# Swapping side chains on a minibinder for acetyl-CoA synthetase

The starting design was a helical minibinder of 65 residues, with no confidently modelled position on its target, a bacterial acetyl-coenzyme A synthetase (possibly just one domain). None of these binders was made or tested, so every structure and binding effect is a prediction.

Target sequence: MDEDGYFWFVGRADDVIISAGYRIGPFEVESALLEHPAVLESAVVASPHPERGAIVKAFVRLRPGVVPSEQLVRELQEHVKRTTAPYKYPREIEFVEDLPKTVSGKIRRVELRQREWERKGYRSSSS

Starting binder: NPRDETYLRFYIRIFFEISIYIRELRRRLRRSGGRDRRVARKLAEFIRGREFFRRLILEALRRRQ

Each mutant was built on the working design, the best one so far, and compared with it.

## Along the first helix

With Y to W at position 7, the binder was predicted to bind less strongly. Neither version settled into a reliable pose, so contacts could not explain the difference. Y7 stayed.

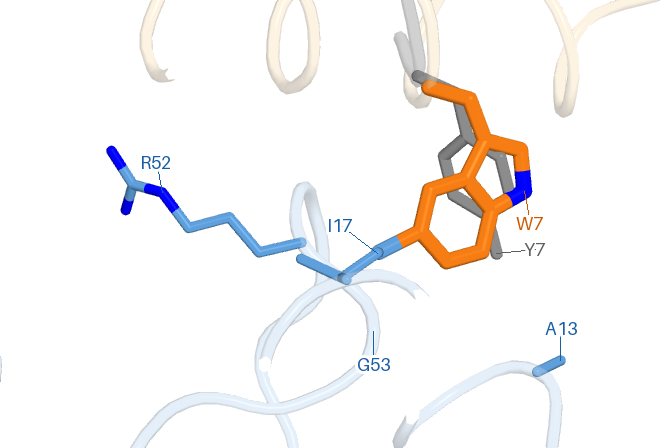
Y to W at position 7 near target A13, I17, R52 and G53, with the old binder laid onto the new pose, the old side chain gray, the new one orange and the target blue. Dashes in these pictures mark polar contacts in a single prediction; the text goes by what most predictions agree on, which may be fewer bonds.

Pairing I to T at position 18 with L to F at position 25 was favorable in the prediction. A confident pose appeared, with binder T18 against target P86 and binder F25 grazing target R82. Either swap could have been responsible, and both entered the working design.

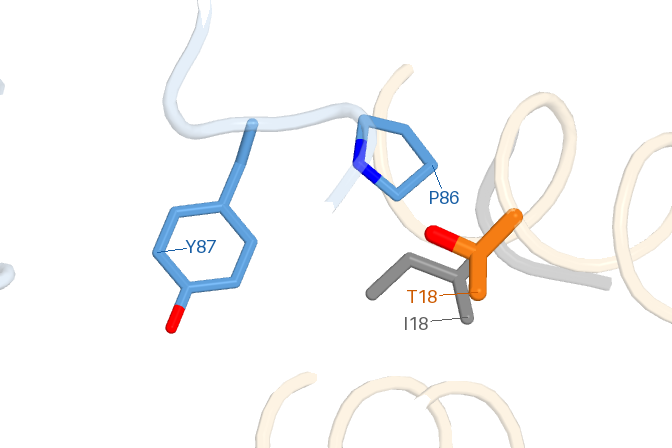
I to T at position 18, beside target P86 and Y87.

The mutant with Y to D at position 7 and R to Q at position 28 was expected to bind less tightly. Binder Y7 had rested on target A20, whereas D7 only brushed target V10 and R12 in a shifted pose. Binder F10 also left A20, and binder Y11 lost its hydrogen bond to the A20 backbone and its packing on target Y22. Q28 removed a positive charge near target R82, but any relief was apparently outweighed. Neither swap was kept.

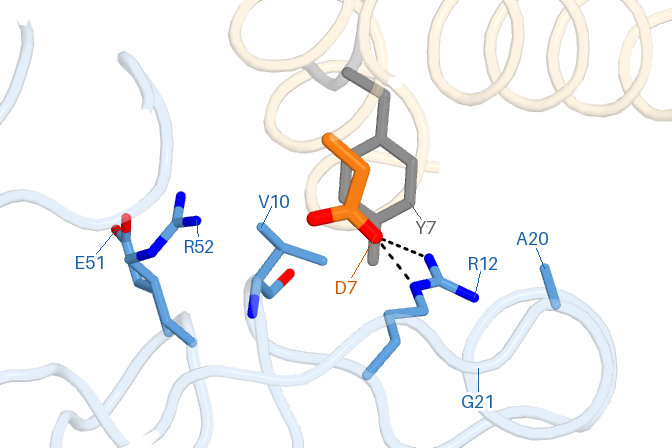
Y to D at position 7, with target V10, R12, A20, G21, E51 and R52.

After F to Y at position 15 and S to N at position 19, the modelled interface was about as stable as before. Neither position held steady contact with the target in either form, and the working design stood.

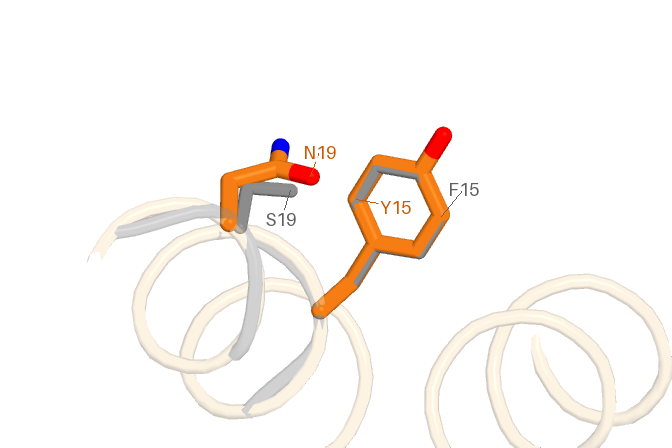
F to Y at position 15 and S to N at position 19, with the old binder laid onto the new pose and no target residue near enough to draw.

## Charges and packing around target K81, R82 and Y22

Carrying E to D at position 17, I to R at position 20 and R to E at position 28, the binder was predicted to bind far less strongly and had no dependable pose. Binder E17 had formed a salt bridge with target K81 and packed against target P86, while I20 had no steady partner and R28 sat near the like charge of target R82. Aspartate is one carbon shorter than glutamate and may have fallen short of K81, though no swap was isolated. All were dropped.

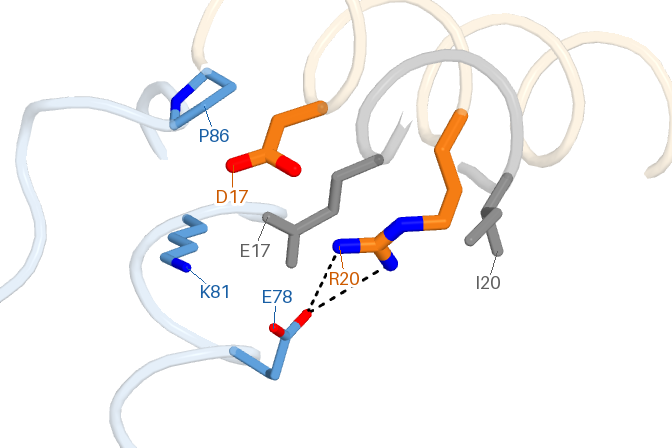
E to D at position 17 and I to R at position 20, with target E78, K81 and P86.

F to D at position 10 with I to L at position 14 was computed to be strongly unfavorable, and was discarded. Binder F10 had packed against target A20, E51 and R52, and binder I14 against target Y22 and Y87. The mutant had no confident pose. A carboxylate near E51, or a differently branched side chain against the tyrosines, could have spoiled the fit.

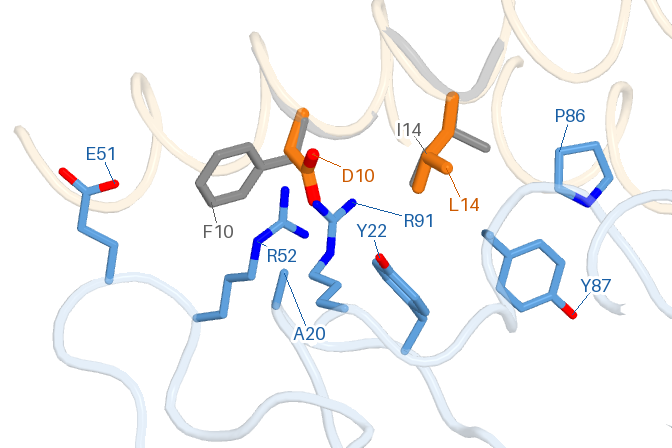
F to D at position 10 and I to L at position 14, laid onto the earlier pose, with target residues including A20, Y22, E51, R52 and Y87.

The mutant combining E to D at position 24 and F to L at position 46 was expected to bind much less tightly. Binder E24 had made a salt bridge to target R82, and F46, on the second helix, had lain against target R82 and P86. With both shrunk, the pose became uncertain, perhaps through lost reach, lost ring surface or both. The original residues stayed.

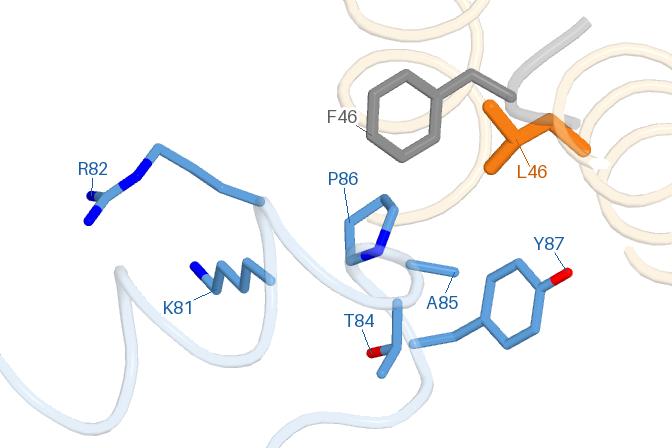
F to L at position 46, with target K81, R82, T84, A85, P86 and Y87.

## Both helices, from target P86 and Y87 to A20

Following I to R at position 20 and F to M at position 52, the interface was predicted to be more stable. Binder M52 packed against target Y87, where F52 had made no steady contact, and flexible methionine may have fitted the ring better. Binder position 20 still had no steady partner, although its contribution could not be excluded. Both swaps were carried forward.

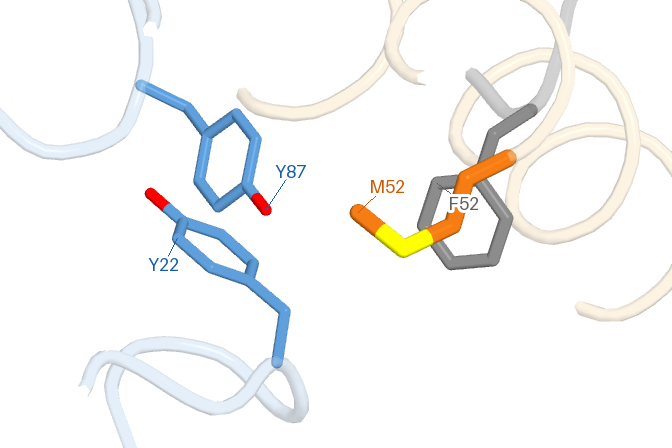
F to M at position 52, with target Y22 and Y87.

With N to S at position 1 and E to D at position 17, predicted binding was far weaker and the pose was no longer reliable. Binder N1 had no steady target contact, so shortening E17, with its bridge to target K81 and packing on P86, was the likelier cause. The mutant was set aside.

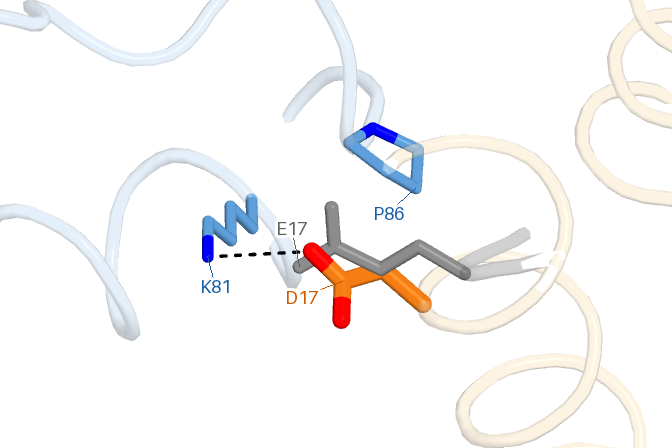
E to D at position 17, with target K81 and P86.

F to I at position 10 plus G to N at position 49 was also strongly unfavorable in the model, and was not kept. No confident pose remained. The swaps removed the binder ring lying on target A20, E51 and R52 and added a side chain where binder G49 had made no steady contact. This mutant could not show which mattered.

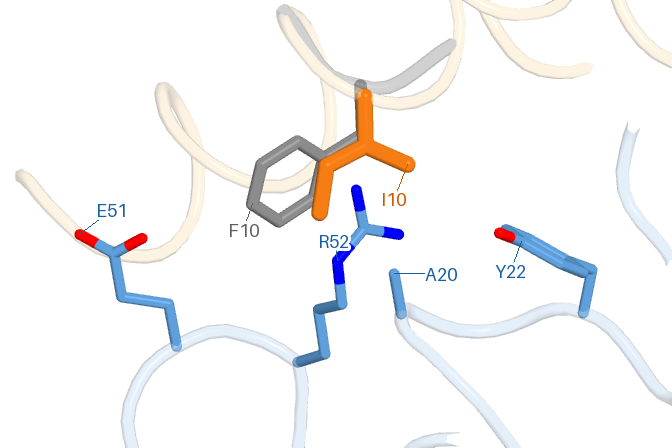
F to I at position 10, laid onto the earlier pose, with target A20, Y22, E51 and R52.

The mutant with F to D at position 16, E to D at position 17 and R to E at position 28 was expected to bind far less tightly, and was dropped. Of the replaced binder residues, only E17 had steady contacts, with target K81 and P86. As in the earlier D17 mutants, the pose became uncertain, strengthening the suspicion that length mattered there.

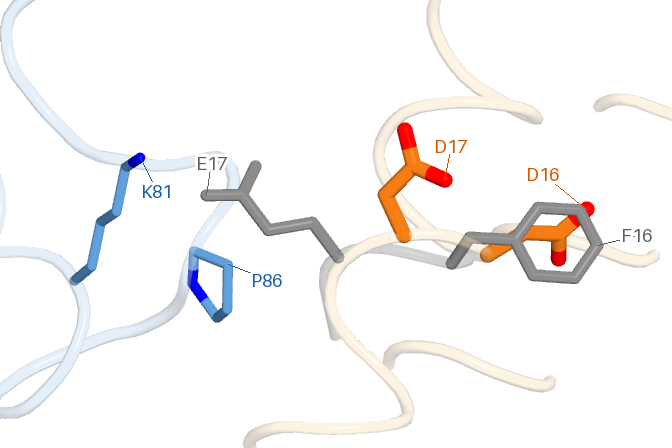
E to D at position 17 and F to D at position 16, laid onto the earlier pose, with target K81 and P86.

After F to I at position 10, I to K at position 47 and A to L at position 60, the modelled interface was more stable. Binder I10 kept the packing on target A20 and R52 but not E51, while positions 47 and 60 had no steady target contact before or after. The contacts did not explain the gain, but isoleucine was evidently acceptable here, which cast suspicion on N49 in the earlier pairing. All three swaps joined the working design.

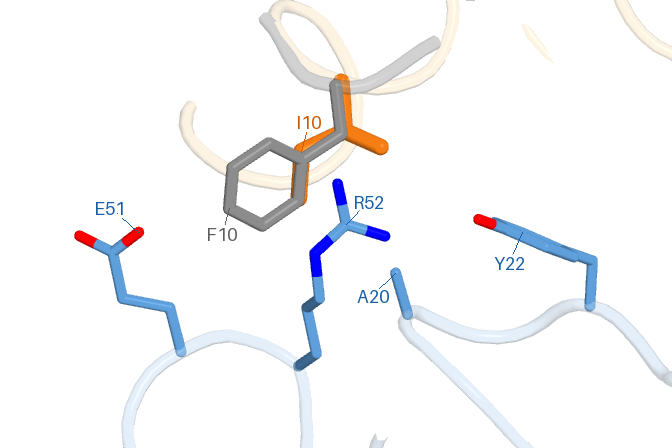
F to I at position 10, with target A20, Y22, E51 and R52.

## Target A20 and the helix from E78 to T84

Bearing Y to L at position 7 and K to S at position 42, the binder was predicted to bind less strongly. Binder L7 still packed on target A20. Binder K42, however, had hydrogen-bonded to the backbone of target T83 and T84, and the short serine merely grazed target R82. Binder F46 gained packing on target T84 and A85 as binder T18 left P86. The lost hydrogen bonding may have been the cost, though L7 could have contributed. Neither swap stayed.

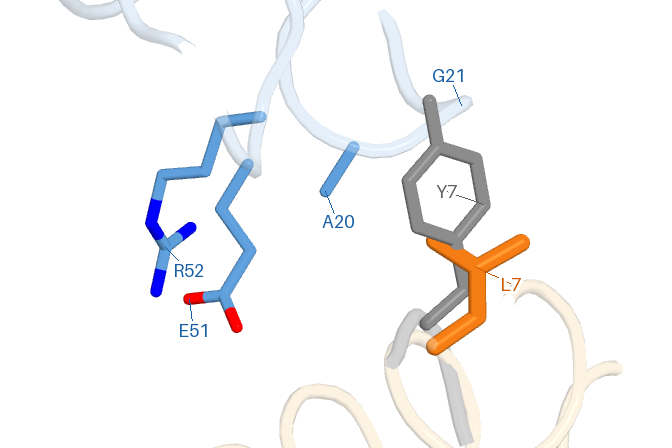
Y to L at position 7, with target A20, G21, E51 and R52.

Y to F at position 21, on its own, was computed to be unfavorable. The binder's ring still lay against target K81, R82 and P86, but without the hydroxyl it lost its hydrogen bond and packing with target E78. Binder R20 gained a salt bridge to E78, while like charges drew close: binder E17 to E78, and R20 to K81. The hydroxyl appeared to matter, and Y21 was retained.

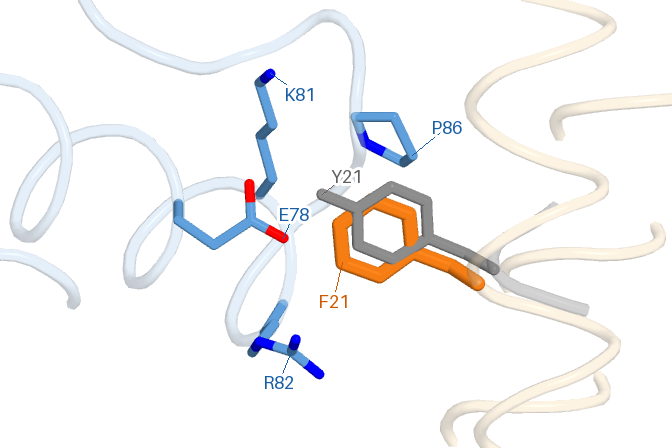
Y to F at position 21, with target E78, K81, R82 and P86.

The mutant with only R to E at position 28 was expected to bind more tightly. Binder R28 had placed a positive charge near target R82, and E28 turned that likely repulsion into a salt bridge. Binder F46 also gained packing on target T84 and A85, although binder T18 left P86 and K42 lost its hydrogen bond to the T84 backbone. The swap entered the working design. Its earlier appearances had both included D17, which may have masked the benefit.

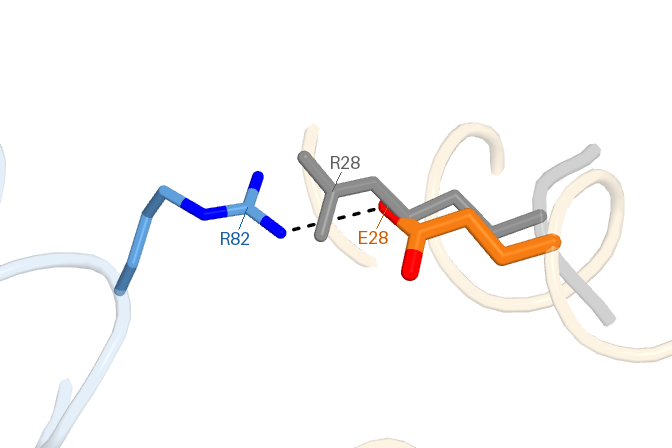
R to E at position 28, with target R82.

After Y to F at position 21, R to F at position 38 and G to N at position 49, the interface was predicted to be far less stable. Binder position 21 again lost its hydrogen bond to target E78, and position 38 had no steady contact either way. Binder N49 packed on target Y87 and K42 regained its bond to the T84 backbone, but F46 lost T84 and A85. The missing hydroxyl probably explained part of the drop, and N49 may have nudged the second helix. None was kept.

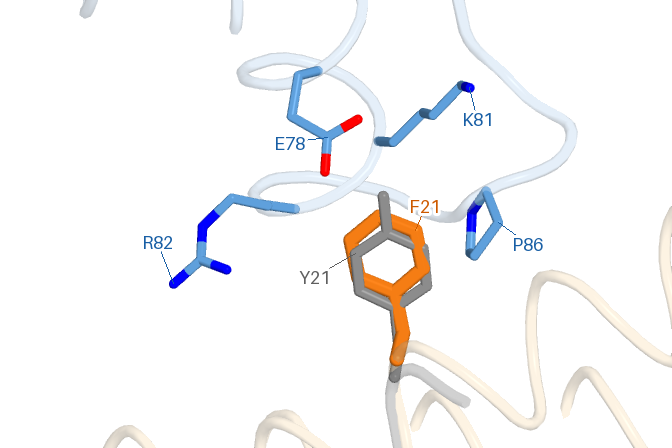
Y to F at position 21, with target E78, K81, R82 and P86.

## The interface as a whole

The best design overall was the one completed by R to E at position 28. It had a confident modelled interface and far better predicted binding than the start, and it also carried I10, T18, R20, F25, K47, M52 and L60.

Final binder: NPRDETYLRIYIRIFFETSRYIREFRRELRRSGGRDRRVARKLAEFKRGREMFRRLILELLRRRQ

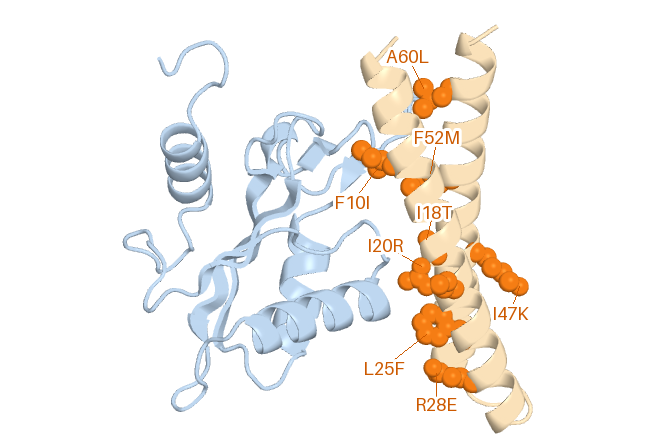
The final complex, with the target pale blue, the binder pale orange and side chains that differ from the start as orange spheres.

Against the target's helix, the predictions favored long acidic side chains: binder E17 for target K81, and binder E24 and E28 for target R82. They also favored tyrosine at binder position 21, whose hydroxyl reached target E78 while its ring covered R82 and P86. The evidence was cleanest for Y21 and E28, each tested by a single swap.

Elsewhere the predictions favored nonpolar and aromatic packing. Binder Y7 and I10 covered target A20, and binder Y11 hydrogen-bonded to its backbone. Binder Y11, I14 and F53 met target Y22, while I14, M52 and F53 met target Y87. Binder F46 spanned target R82 and T84 through P86.

The predictions argued against a positive charge at binder position 28 and against removing the hydroxyl at 21. More tentatively, since these swaps always came with others, they disfavored aspartate at 7, 10, 17 or 24, leucine at 14 or 46, serine at 42 and asparagine at 49.